# A minibinder on the strands and loops of a DUF6527 family protein

The surface this binder covers is a set of strands bordered by loops, on a DUF6527 family protein from Gammaproteobacteria. It mixes acidic side chains with exposed hydrophobic ones, and its loops add basic and polar groups. The binder, 71 residues long, meets it mainly with its first two helices and the adjoining loops.

Target sequence: MIWLARIWAAIRKVVSRWFETELRTYRVEGDTLPKYIHSNHLIHLVDDGESWSAAFMCPCGCGDVLEVALIKNARQSWTLSVDAENRPTLHPSIWRTTGCRSHFWIRKGHIHWCGKTG

Starting binder sequence: MSKEKKKRHFLRLMNSGTPDDIKVQFIAALLGFKSVEKVLELYEKMKPKTEEEKEKLFEELVKEAEEEEKQ

Every structure here, and every gain, loss or tie, is estimated by computation rather than measured. Substitutions always refer to the binder. Each design is built on and compared with the working design, the best one so far.

## The loop after helix 2 and the acidic patch

Binder G32, in the loop after helix 2, has no steady contact with the target. True or false: G32K is predicted to outperform the starting binder? True, and it becomes the working design. The lysine brushes the target's I71, K72, N73 and A74, while binder Q25 loses its hydrogen bond to the backbone of target W95. A long side chain can reach a loop that glycine cannot, though such light contact explains the gain only in part.

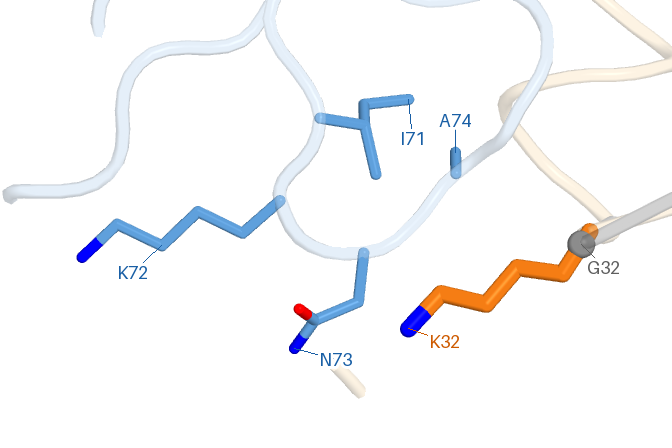
G32K beside target I71, K72, N73 and A74, with the old side chain in gray, the new one in orange and target residues in blue. In every panel, a dashed line is a polar contact in that particular model; the description keeps to bonds found in a majority of the models.

R8, on helix 1, forms salt bridges with the target's D31 and D47. Does predicted binding survive R8K intact? Yes, about intact, and the working design stays as it is. The lysine pairs with D31 alone, and binder D21 loses a hydrogen bond to target T98. Keeping a positive charge by the acidic patch seems to be enough.

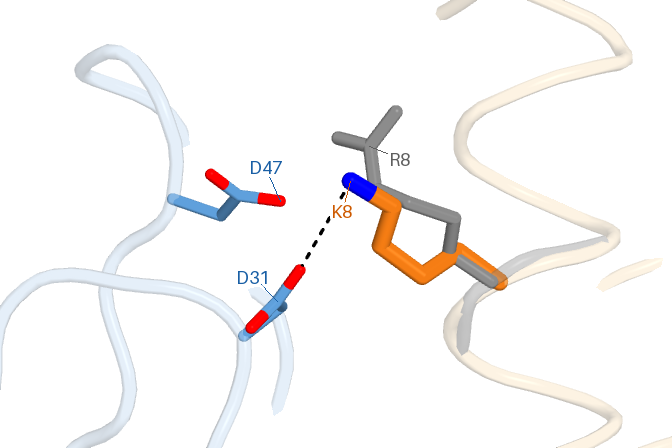
R8K with target D31 and D47.

## Along helix 2 and just beyond

A29, on helix 2, rests against the target's Q76. Is modelled binding diminished in the A29N variant? Yes, diminished. The asparagine lies against target A69 instead, binder A28 loses touch with Q76, and R8 loses its salt bridge to D47. A larger, polar side chain probably keeps the helix from settling close to the target's loop.

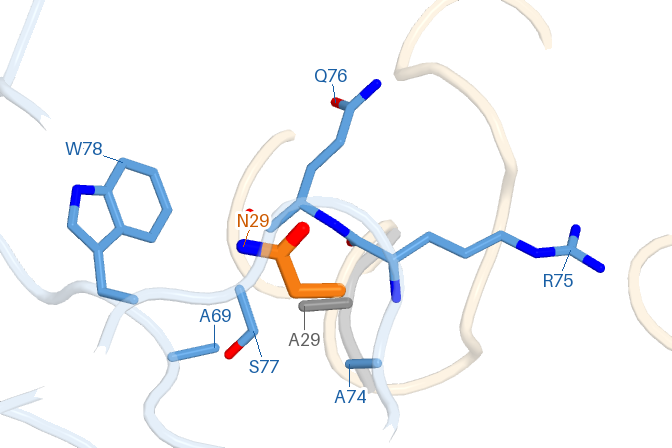
A29N with target A69 and the loop from A74 to W78.

F33, in the loop that follows, only grazes the target's R75 and Q76. Suppose F33T were present: would the binder be expected to bind more poorly? Yes, more poorly. The threonine keeps just a faint contact with R75. So small a change at the interface hardly explains the loss; the aromatic ring may support the binder's own structure.

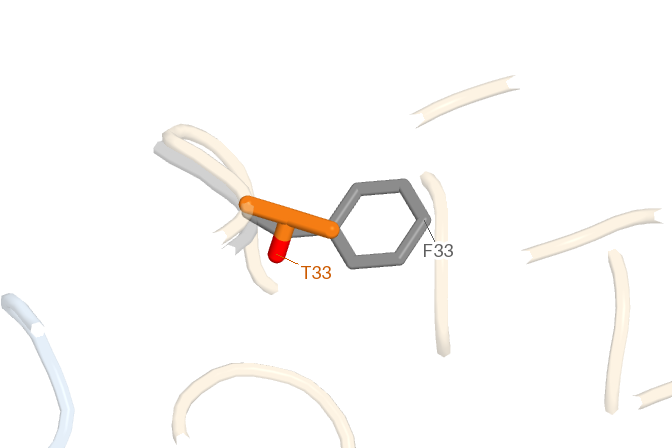
F33T, with no target residue near enough to be drawn.

L30, on helix 2, sits against the target's W52 and I71. True or false: L30F would outperform the working design in predicted binding? False, it would underperform. The phenylalanine meets the same residues, but binder R8 loses its salt bridge to target D47, and D21 its hydrogen bond to the T98 backbone. Both side chains are hydrophobic, so the likely problem is a bulkier, stiffer shape that shifts the binder.

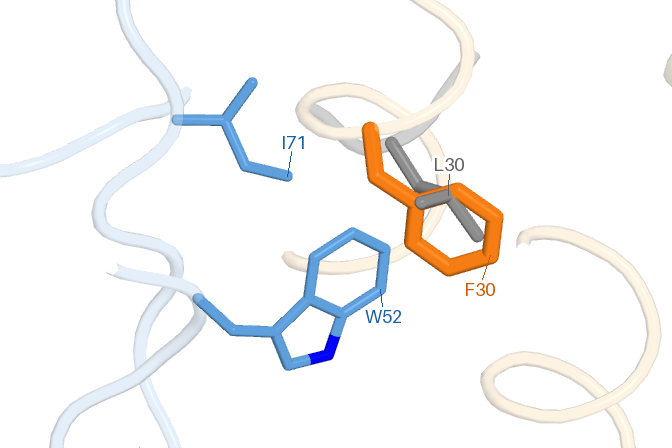
L30F against target W52 and I71.

I22, on helix 2, nestles against the target's L66, E67 and R96. Does computed binding survive I22P intact? No, it weakens greatly. The variant cannot be placed on the target with any confidence, so its contacts are unknown. Proline lacks both isoleucine's hydrophobic reach and the backbone NH that helices use for hydrogen bonding, and either could matter here.

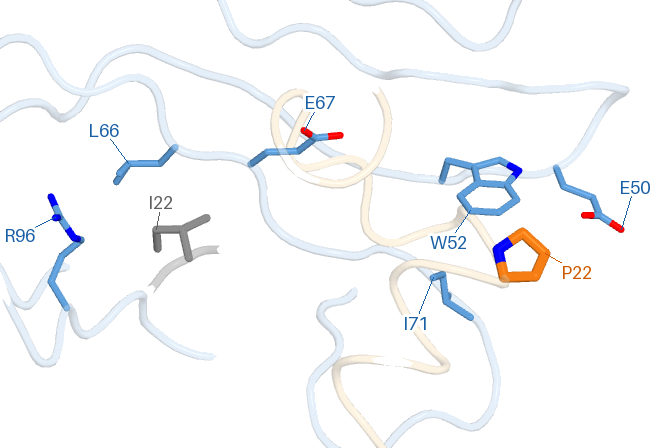
I22P laid onto the earlier design's pose, with target residues including L66, E67 and R96.

The next design combines I22K, Q25H and F26S on helix 2. I22 has the contacts just described, Q25 lightly touches the target's Q76, W78 and W95, and F26 covers its S53, E67, V68 and A69. Is predicted binding diminished in this variant? Yes, severely.

Each new residue finds a hydrogen bond on the target: K22 to the W95 backbone, H25 to Q76 and S26 to the E67 backbone. Binder D21 gains one to T97, but loses its salt bridge to R96 and its bond to the T98 backbone, and R8 loses its bridge to D47. Polar contacts apparently cannot make up for the lost hydrophobic packing, although no single substitution can be assigned the blame.

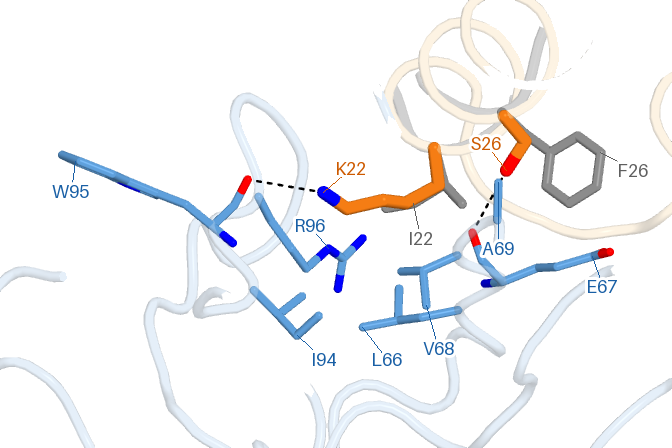
F26S and I22K with target L66 to A69 and I94 to R96.

Suppose A29, the alanine against target Q76, were changed by A29K: would the modelled binder become a poorer one? Yes, a far poorer one. The lysine merely skims the target's I71, N73, A74 and R75. New contacts appear elsewhere, including binder F26 with target I71, but binder D21 loses its salt bridge to R96 and both packing and a hydrogen bond with T98. Together with A29N, this suggests that a larger side chain here displaces the helix.

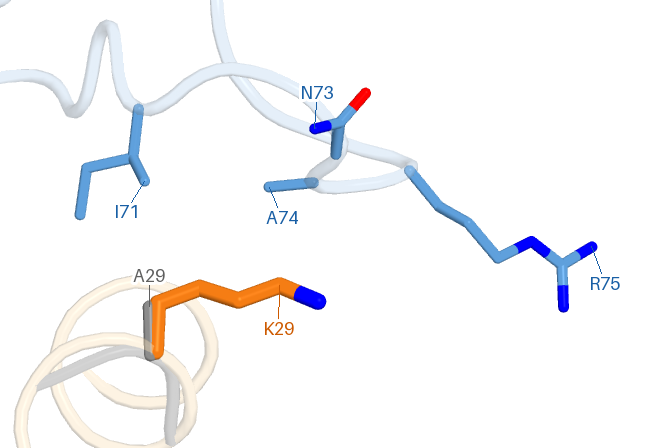
A29K with target I71, N73, A74 and R75, the old binder laid onto the new pose.

## Around the target's E67

L13, on helix 1, makes only slight contact with the target's E67. True or false: L13F is predicted to outperform the working design? False, it underperforms. The ring does lie more fully against E67, and binder R12 gains contact with target T32. The contacts do not explain the loss, but more contact is evidently no guarantee of improvement.

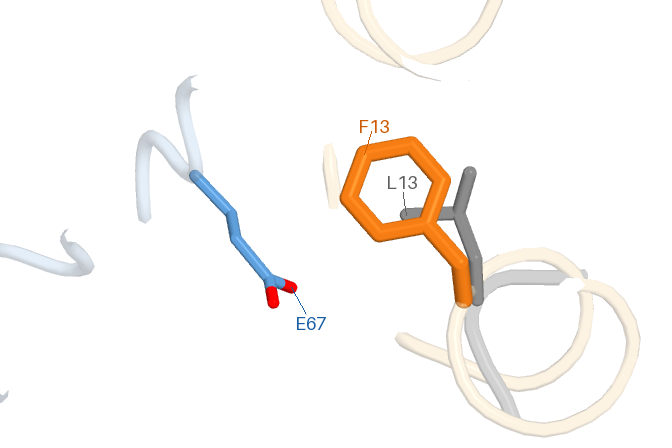
L13F beside target E67.

T18, in the loop before helix 2, lies at the edge of contact with the target's V65 and E67. Does predicted binding survive T18R intact? Yes, and it improves, so T18R joins G32K in the working design. The arginine lies along V65 and forms a salt bridge with E67, while binder D21 gives up a hydrogen bond to target T98. Arginine probably suits the spot because its hydrocarbon stem can cover the valine while its charged tip reaches the glutamate.

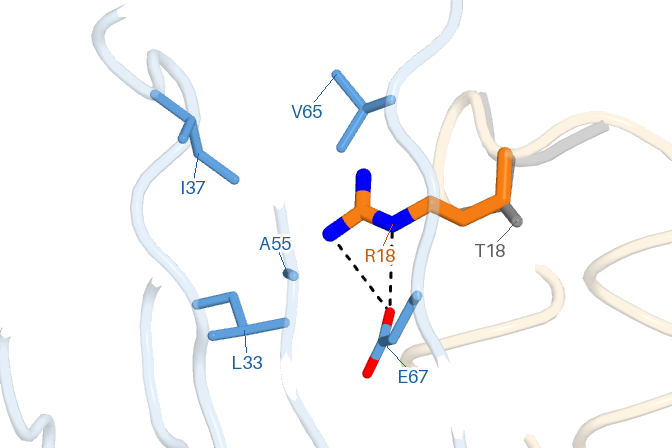
T18R with target L33, I37, A55, V65 and E67.

L13A shortens the leucine that grazes target E67. Is computed binding diminished in this variant? Yes, diminished. The alanine has no steady target contact. Binder R12 picks up target L45, but D21 and I22 stop packing against R96, and K5 against D47. With both a larger and a smaller residue faring worse, leucine may be the size that holds the binder's interface helices in position.

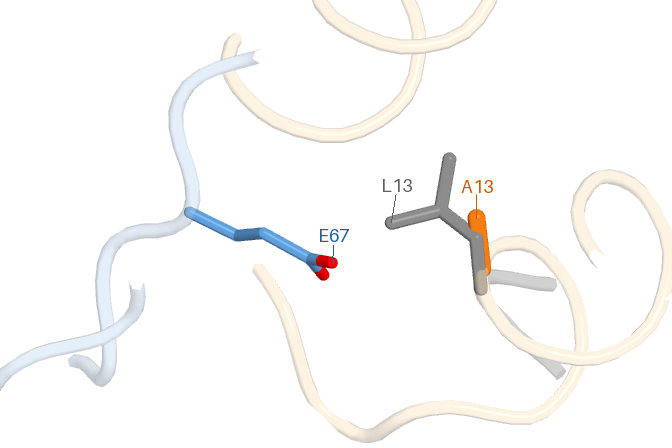
L13A beside target E67.

## Helix 1 and the rest of the binder

K6, on helix 1, lightly touches the target's W52. Suppose K6R were present: would predicted binding be poorer? No, about as good as before, and the substitution is not kept. The arginine touches W52 just as lightly. Binder K32 gains a hydrogen bond to the backbone of target K72, while K34 loses contact with R75. Either long, basic side chain seems acceptable at this edge.

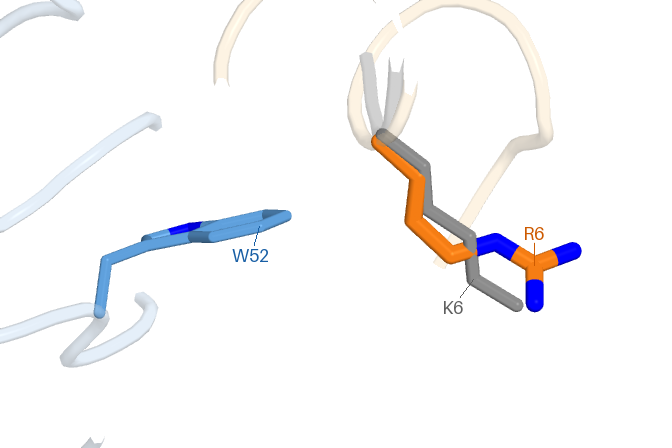
K6R beside target W52.

R8 still bridges the target's D31 and D47 now that R18 is in place. True or false: in this setting, R8K is expected to outperform the working design? False, the two tie, and R8 stays. The lysine reaches both aspartates this time, though binder K5 stops packing on D47 and R12 loses its hydrogen bond to the D31 backbone. Again, charge appears to matter more than which residue carries it.

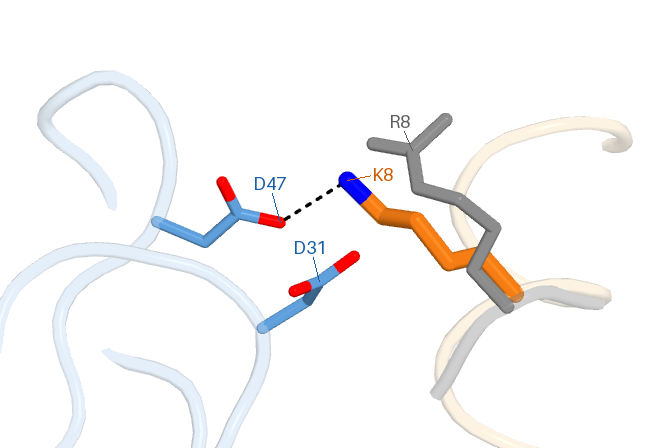
R8K with target D31 and D47, in the binder carrying R18.

L13F also returns with R18 present, replacing the leucine at the fringe of target E67. Does modelled binding survive it intact? No, it weakens. The ring presses on E67, and binder R12 and R18 gain packing on target D31 and E67 respectively, but binder F26 loses contact with target S53, E67 and V68. The extra bulk may crowd F26, although that loss does not appear in the earlier L13F design.

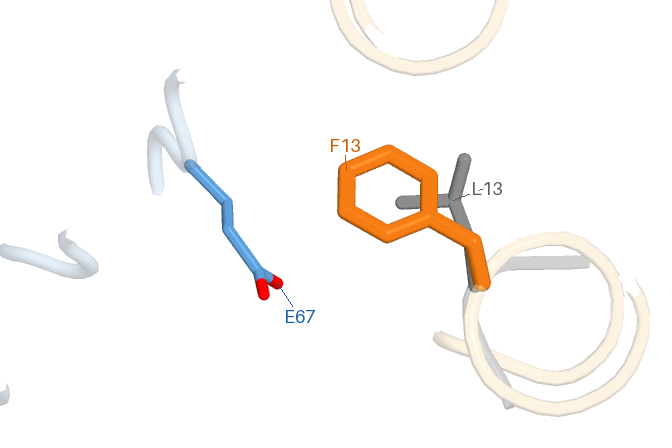
L13F beside target E67, in the binder carrying R18.

Binder E69, on helix 4, has no steady contact with the target. Is predicted binding diminished in the E69A variant? No, it is essentially unchanged, and the working design stands. The alanine makes no steady contact either, as might be expected of a position away from the interface.

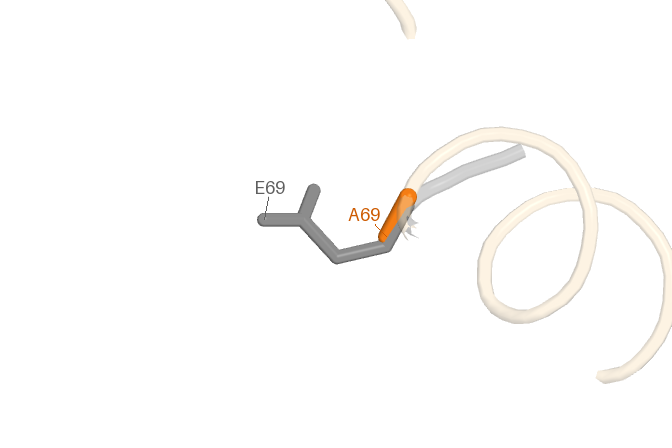
E69A, with no target residue close enough to be shown.

Another design combines R8K, F26Y and M46K. R8 pairs with the target's D31 and D47, F26 covers its S53 and E67 to A69, and M46, on helix 3, has no steady target contact. Suppose all three substitutions were present: would the binder be predicted to bind more poorly? No, better, and all three enter the working design.

Y26 keeps the phenylalanine's packing and adds hydrogen bonds to target S53 and the W52 backbone. K8 pairs with D31 alone, and K46 stays clear of the target. Binder M1 gains contact with target E50 and I71, and K6 with W52, while R12 loses its bond to the D31 backbone. The tyrosine hydroxyl is a plausible source of the gain, since R8K alone is neutral, but neither F26Y nor M46K is tested separately.

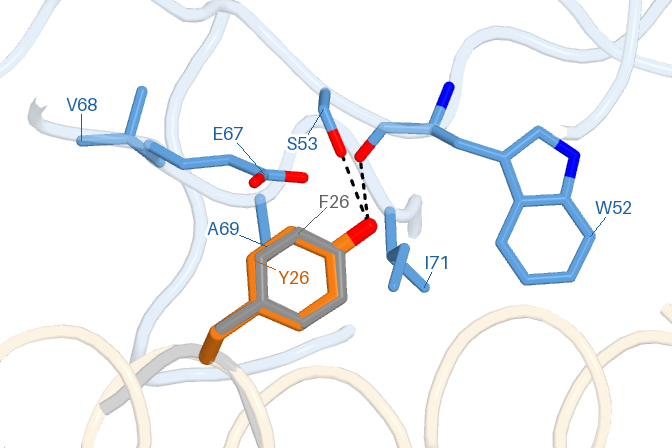
F26Y with target W52, S53, E67, V68, A69 and I71.

## The whole interface

The best design overall carries R8K, T18R, F26Y, G32K and M46K. Its predicted binding is far better than the starting binder's, and its interface is modelled with confidence.

Final binder sequence: MSKEKKKKHFLRLMNSGRPDDIKVQYIAALLKFKSVEKVLELYEKKKPKTEEEKEKLFEELVKEAEEEEKQ

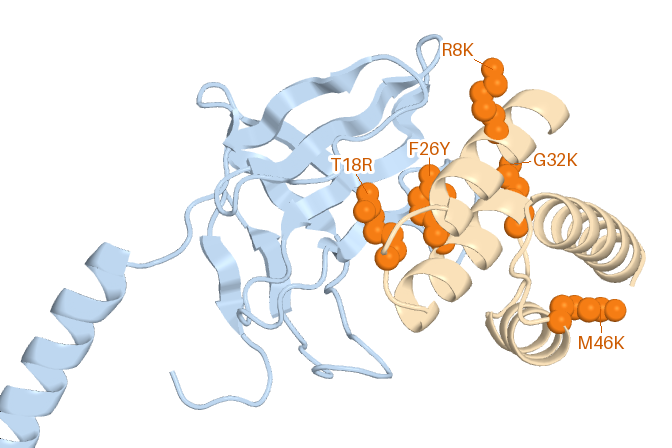
The final complex, with the target in pale blue, the binder in pale orange and the side chains that differ from the start as orange spheres.

At the center, the predictions favor close hydrophobic packing: binder I22 against target L66, E67 and R96, L30 against W52 and I71, and an aromatic ring at 26 over E67 to A69. Tyrosine there also supplies hydrogen bonds to the neighboring strand. Position 29 does best as a small alanine against target Q76.

Around that center, the predictions favor complementary charge. Binder K5 and either lysine or arginine at 8 face the target's D47 and D31, alongside H9, while R12 and R18 pair with its E67. Binder D21 meets target R96 and the T97 and T98 backbone, and lysine is preferred to glycine at 32, beside the target's I71 to A74 loop.

The predictions argue against proline at 22, a wholesale polar replacement of the helix 2 face, and larger residues at 29 or 30. They also favor keeping L13 and F33, even though both make little direct contact with the target.